The target was an archaeal leucine-responsive regulatory protein, Lrp: MDEKDRDILNLLIDNSRISNTEIAKVLNVSEGTVRKRIKKMIDEGIIKRFTVETSDNTIDALILVKIDNKKYKEVLQRLRARYYEIYEFSGRIDVAIRIKTDSTDNLNRIVDQIREIEGVVDTDTLIRLQ

The starting design was this nanobody, numbered sequentially along its chain: QVQLVESGGGLVQAGDSLRLSCAASGRISSDARMAWFRQAPGKEREFVAAIRWSGDYPYYADSVRGRFTISKDNAKNTVNLRMNSLKSEDTAIYYCAAVQPPSGGEVTDESLYDYWGQGTQVTVSS

Here is the predicted structure of the unmutated complex.
């Protein structure tokens, strides 16, 4: 990755909707050069994807769940059926469930529903700060 | 990208059965979740059923549990909804939906799903 590639990346980081023509003007290179370099960086995995960042009203949380060993398979099946992103662990915590929501009320409702499942021993909610 | 096309809708009598199919084009992650939603005239769109693209984790709305069966055919890239013992309350436009990683939330929440079909009409006459 050379200095021109870094300059292209910096412009895209600042504004991912910037056109190849605009990048070419700023860096005094051809639009074709910009397009080829961006394609190469995508192909090489240097650019993984284009996303947007919004004003942050979204809560991103992990609900850590401890399950009674006697009911482990039954509880896990219920959780896997209802929640999209769920991970099993070995150790003190049995399961983690990722919840993205726009309200603390909804997060609390979900935590309450999980705690009501017979066989759930404990939960701990980690809210992503950054 | 994933494109979803529903088929199999139609007019049936109460008590009849109907089978909906959702054909997906494009690459579907093994971690994807597929779902059916429905919207009756004048009502909000509501969850019907969901299934994980890999594994046996179907989930159903209470109103259809025991009557509807969601299934998938990975070879044909399809998700199916077999609807038995249809009632007039089941009259709606049925939508196929999908989500792929990264994402998080409840399978019943329509905002979880990024990809939607155009819908197929199911009408149940009494």
């Amino acid at each position: 990755m050379d200095e021109k590639d870094r300059d292209i990346l910096n412009l895209l980081i600042d504004n991912s909707r910037i056109s190849n023509t605009e990048i070419a003007k700023v860096l005094n290179v051809s639009e074709g050069t910009v397009r080829k370099r961006i394609k190469k960086m995508i192909d090489e995995g240097i650019i993984k994807r284009f996303t947007v960042e919004t004003s942050d009203n979204t809560i991103d949380a992990l609900i850590l769940v401890k399950i009674d060993n006697k009911k482990y398979k039954e509880v896990l099946q219920r959780l896997r059926a209802r929640y999209y992103e769920i991970y099993e662990f070995s150790g003190r915590i049995d399961v983690a469930i990722r919840i993205k929501t726009d309200s603390t009320d909804n997060l609390n409702r979900i935590v309450d529903q999980i705690r009501e499942i017979e066989g759930v021993v404990d939960t701990d909610t980690l809210i992503r700060l950054q | 990208q994933v494109q979803l096309v529903e088929s199999g809708g139609g007019l049936v009598q109460a008590g009849d059965s109907l089978r909906l199919s959702c054909a997906a084009s494009g690459r579907i992650s093994s971690d994807a979740r597929m779902a059916w939603f429905r919207q009756a005239p004048g009502k909000e769109r509501e969850f019907v059923a969901a299934i994980r693209w890999s594994g046996d984790y179907p989930y159903y709305a209470d109103s259809v549990r025991g009557r509807f069966t969601i299934s998938k055919d990975n070879a044909k890239n399809t998700v199916n909804l077999r609807m038995n013992s249809l009632k007039s309350e089941d009259t709606a436009i049925y939508y196929c939906a999908a989500v792929q990683p990264p994402s998080g939330g409840e399978v019943t929440d329509e905002s979880l799903y990024d990809y939607w079909g155009q819908g197929t009409q199911v009408t149940v006459s009494s």

Every structure and binding effect here was computed rather than measured, and the predictions may be mistaken.

## Y59R

Let's begin with Y59R in CDR2, which scored below the starting design, our reference. The binder's Tyr59 had packed against target Ala81 and Arg82 and hydrogen-bonded to the latter. With arginine, no reliable pose emerged. Trading an aromatic ring for a positive charge beside the target's own arginine was probably a poor exchange.

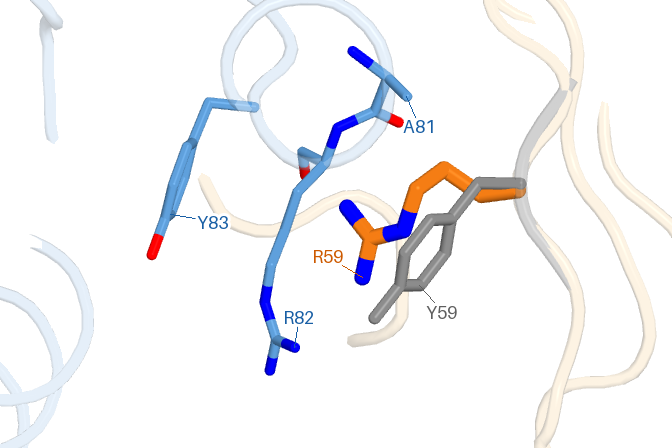
Y59R laid onto the earlier design's pose near target Ala81, Arg82 and Tyr83, with the old side chain gray, the new one orange and target residues blue. In every panel, a dashed line is a polar contact in that particular model; the text goes by what most predictions agree on, which may be fewer bonds.

## G105A

G105A, in CDR3, was predicted to be neutral. The binder's Gly105 had made backbone-to-backbone hydrogen bonds with target Tyr84 and Arg98, and alanine kept only the first. Several other contacts with Tyr84 disappeared, while new ones formed at target Asp43 and Arg49, perhaps in compensation. The reference stayed as it was.

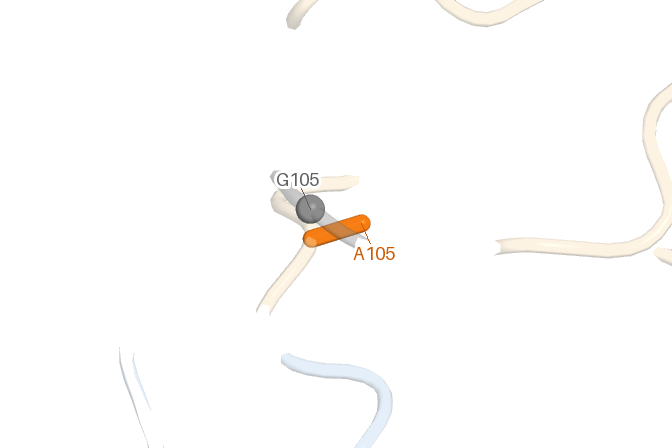
G105A, with the old binder laid onto the new pose and no target residue close enough to draw.

## A32L

Now to CDR1, where A32L scored far above the reference and replaced it. Ala32 had only grazed target Tyr84, and leucine made no consistent target contact, so the effect was presumably indirect.

Look instead at the surroundings. Binder Arg33 traded hydrogen bonds with the backbone of target Arg80 and Ala81 for one with that of Tyr84. Binder Arg52 gained bonds to the backbone of target Arg80 and Tyr83, while binder Asp31 lost its bond to Tyr84. Leucine may have repositioned the loops.

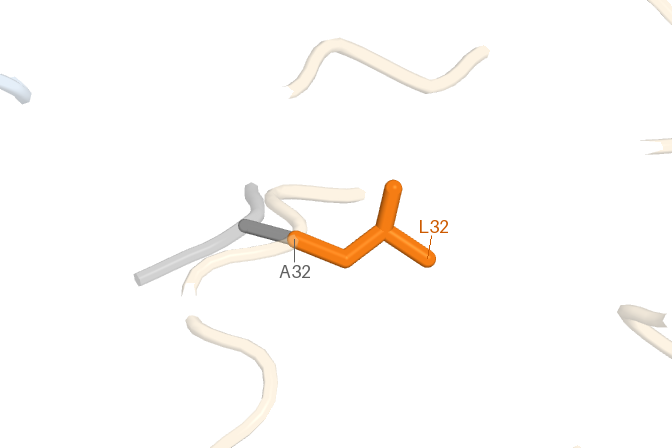
A32L, with the old binder laid onto the new pose and no target residue near enough to show.

## Y57L + S103G

Y57L + S103G was inferior by the score, so we still had the A32L design. In CDR2, leucine lay against target Gln77, Arg80 and Ala81, just as tyrosine had. In CDR3, glycine lost the hydrogen bond that Ser103 had made with target Glu85. Either that loss or leucine's smaller surface could have been responsible.

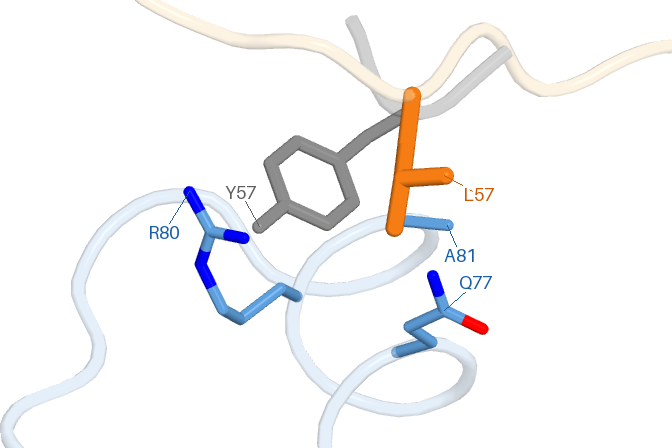
Y57L beside target Gln77, Arg80 and Ala81.

## V107F

V107F was expected to hurt badly and was dropped. Val107, in CDR3, had paired its backbone with that of target Arg82 while nestling against Arg82 and Tyr84. With phenylalanine, the binder could not be placed with confidence. The ring was probably too large for a spot where the two backbones came so close.

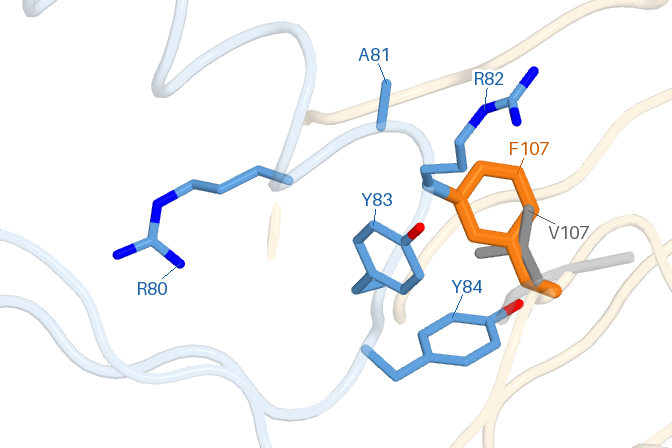
V107F among target Arg80, Ala81, Arg82, Tyr83 and Tyr84.

## R33W + G105N

The variant R33W + G105N scored below the reference, which therefore stood. Tryptophan still rested on target Tyr84 but lacked Arg33's hydrogen bond to its backbone. Asparagine lost both of Gly105's backbone bonds and merely brushed target Tyr84 and Lys100. Binder Arg52 also let go of the target Arg80 backbone. With losses at both sites, we could not single out either change.

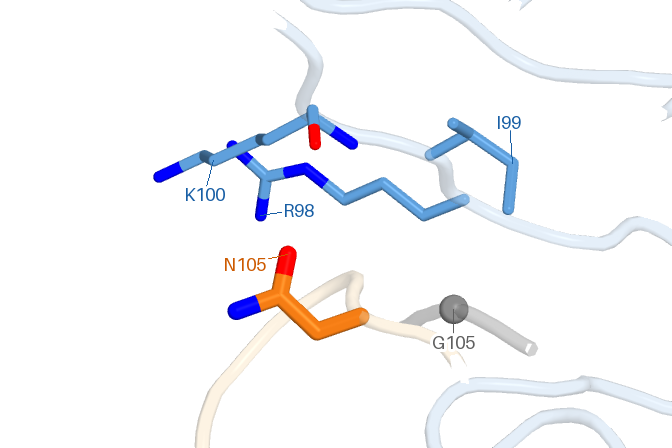
G105N next to target Arg98, Ile99 and Lys100.

## L112E

L112E, late in CDR3, was predicted to be strongly deleterious and was set aside. Leucine had packed against target Tyr84, whereas glutamate hardly reached it. Binder Val99 and Arg33 lost contacts with that tyrosine too, although binder Pro102 gained one. A charge seemed to disturb the nonpolar cover around the ring.

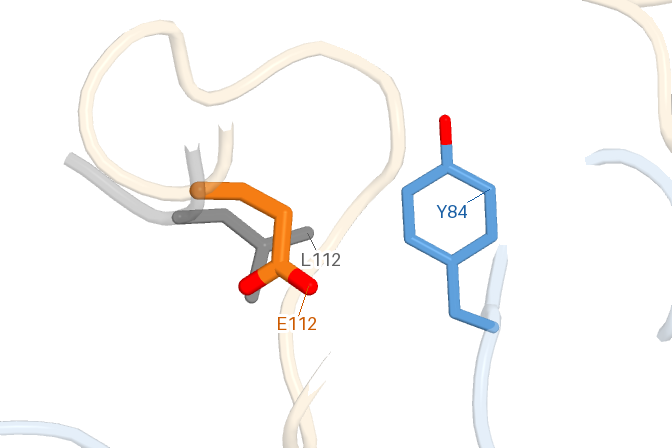
L112E beside target Tyr84.

## R33P + P102L

By the score, R33P + P102L was inferior, leaving the reference unchanged. Proline at 33 stayed against target Tyr84 without arginine's hydrogen bond, and binder position 102 touched the target only lightly with either residue. Around Tyr84, binder Val107 and Tyr113 lost contacts while Leu32 and Ser103 gained them. Removing one proline and adding another may have reshaped both loops, but their effects could not be separated.

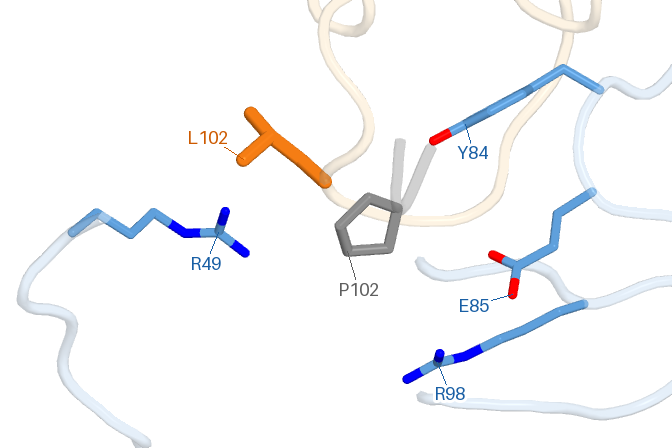
P102L near target Arg49, Tyr84, Glu85 and Arg98.

## G105P

G105P scored far below the reference and was not kept. Glycine's backbone had bonded to target Tyr84 and Arg98; the proline variant had no dependable pose. Proline lacks an amide hydrogen and restricts the backbone, which could explain why it was so costly where alanine had been tolerated.

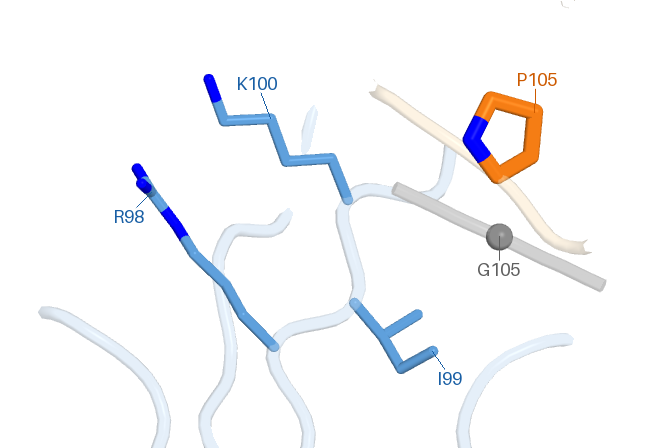
G105P beside target Arg98, Ile99 and Lys100.

## P101G

P101G was expected to help, and it joined A32L in the reference. Neither proline nor glycine at this CDR3 position held a steady contact with the target, so the contacts did not explain the gain. Extra freedom in the loop was one possibility.

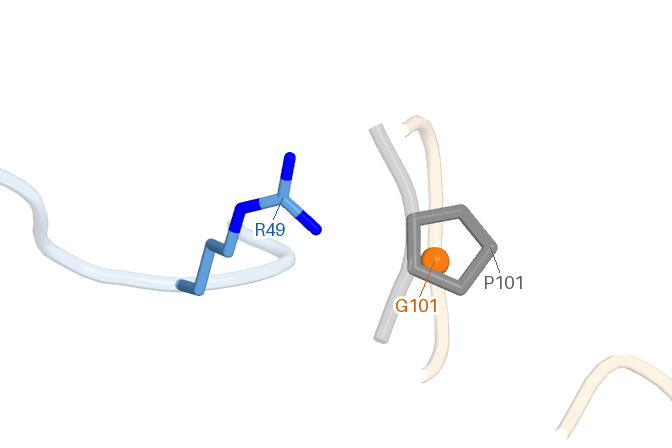
P101G near target Arg49.

## S103Y + V107I

The CDR3 pair S103Y + V107I was far inferior by the score and was discarded. Ser103 had bonded to target Glu85, and Val107 had fitted against target Arg82 and Tyr84. With both enlarged, no convincing pose was found. Crowding was plausible, though it could have arisen at either site.

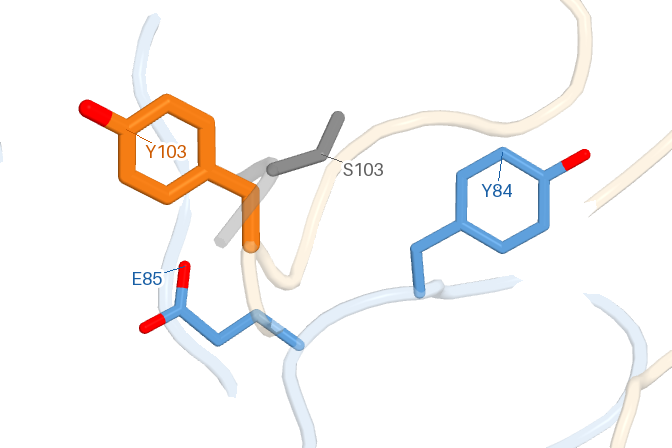
S103Y laid onto the earlier design's pose, by target Tyr84 and Glu85.

## S103T

S103T scored about level with the reference, so serine stayed. Threonine kept the hydrogen bond to target Glu85, added a backbone-to-backbone bond with it, and leaned on target Tyr84. Either small hydroxyl side chain apparently suited the position, and the added contacts brought no clear advantage.

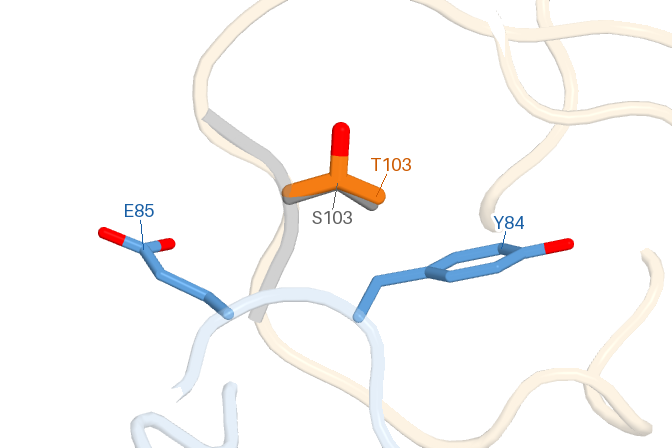
S103T by target Tyr84 and Glu85, with the old binder laid onto the new pose.

## R33L + M34I

Back in CDR1, R33L + M34I was predicted to be beneficial, and both changes entered the reference. Leucine packed on target Tyr84, which by then was arginine's only listed role, while Ile34 made no lasting target contact. Binder Asp31 and Gly101 gained hydrogen bonds to Tyr84 through their backbones, and binder Val107 shifted from Tyr84 to target Tyr83.

Notice also that binder Arg52 no longer held its positive charge close to target Arg80. Less repulsion and a more nonpolar neighbor for Tyr84 may have contributed, although this variant could not divide the credit between the changes.

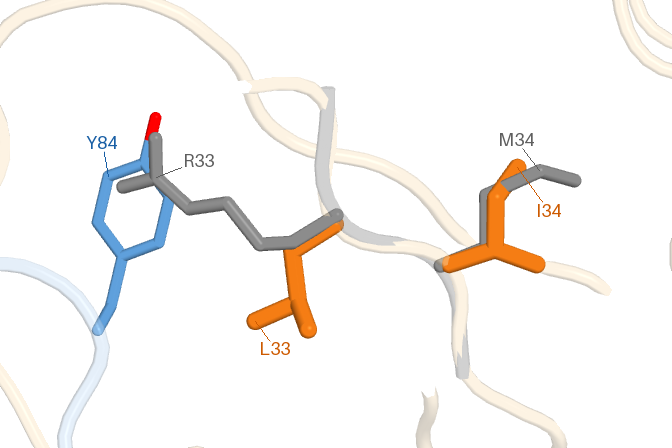
R33L + M34I near target Tyr84, with the old binder laid onto the new pose.

## L33R + S103T

L33R + S103T was expected to hurt and was not adopted. Arginine still lay on target Tyr84, and threonine again added a backbone bond with target Glu85. However, binder Asp31, Arg52 and Gly101 lost hydrogen bonds to Tyr84, and Arg52's charge returned to the vicinity of target Arg80. Since S103T alone had been neutral in an earlier reference, arginine at 33 was the likelier cause.

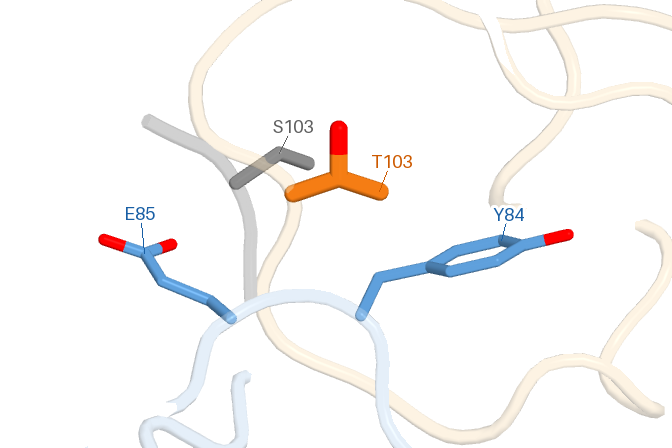
S103T alongside target Tyr84 and Glu85.

## E106P

E106P fell far below the reference in score and was rejected. Glu106, in CDR3, had formed salt bridges with target Arg82 and Arg109 and packed against target Tyr83 and Ile110. The proline variant yielded no trustworthy pose. It removed the complementary charge and constrained the backbone, and either could have mattered.

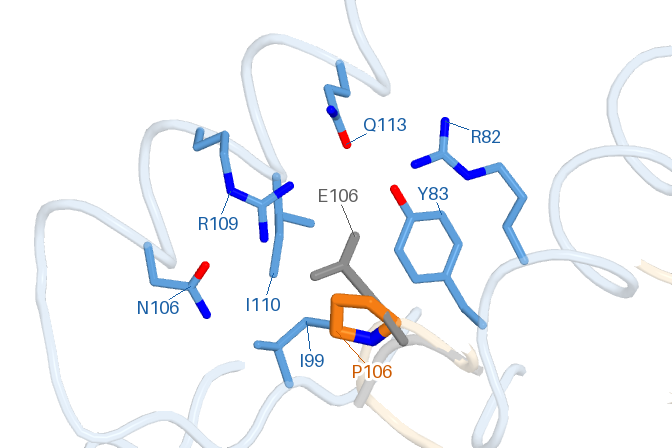
E106P laid onto the earlier design's pose, among target Arg82, Tyr83, Ile99, Asn106, Arg109, Ile110 and Gln113.

## What the target wants

The best design carried A32L + R33L + M34I + P101G. It scored far above the start, with a confidently predicted interface.

Its sequence was: QVQLVESGGGLVQAGDSLRLSCAASGRISSDLLIAWFRQAPGKEREFVAAIRWSGDYPYYADSVRGRFTISKDNAKNTVNLRMNSLKSEDTAIYYCAAVQGPSGGEVTDESLYDYWGQGTQVTVSS

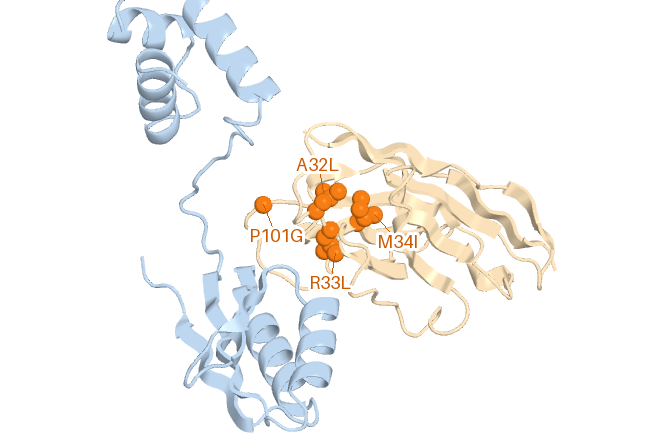
The whole final complex, with the target pale blue, the binder pale orange and side chains that differ from the start as orange spheres.

So what should we take away? The predictions favored surrounding target Tyr84 with nonpolar side chains, namely binder Leu33, Val99 and Leu112, backed by hydrogen bonds from binder Asp31, Arg52 and Gly101. They also favored leucine at binder position 32 and glycine at 101, probably for their influence on loop shape.

In CDR3, they favored serine or threonine at 103 for target Glu85, glycine or alanine at 105 against the target backbone, glutamate at 106 for target Arg82 and Arg109, and a compact valine at 107. In CDR2, the best design kept Tyr57 and Tyr59 along the target helix from Gln77 to Arg82.

The things to avoid, by these predictions, were arginine at binder position 59 and probably 33, a negative charge at 112, an aromatic ring at 107, and proline at 105 or 106.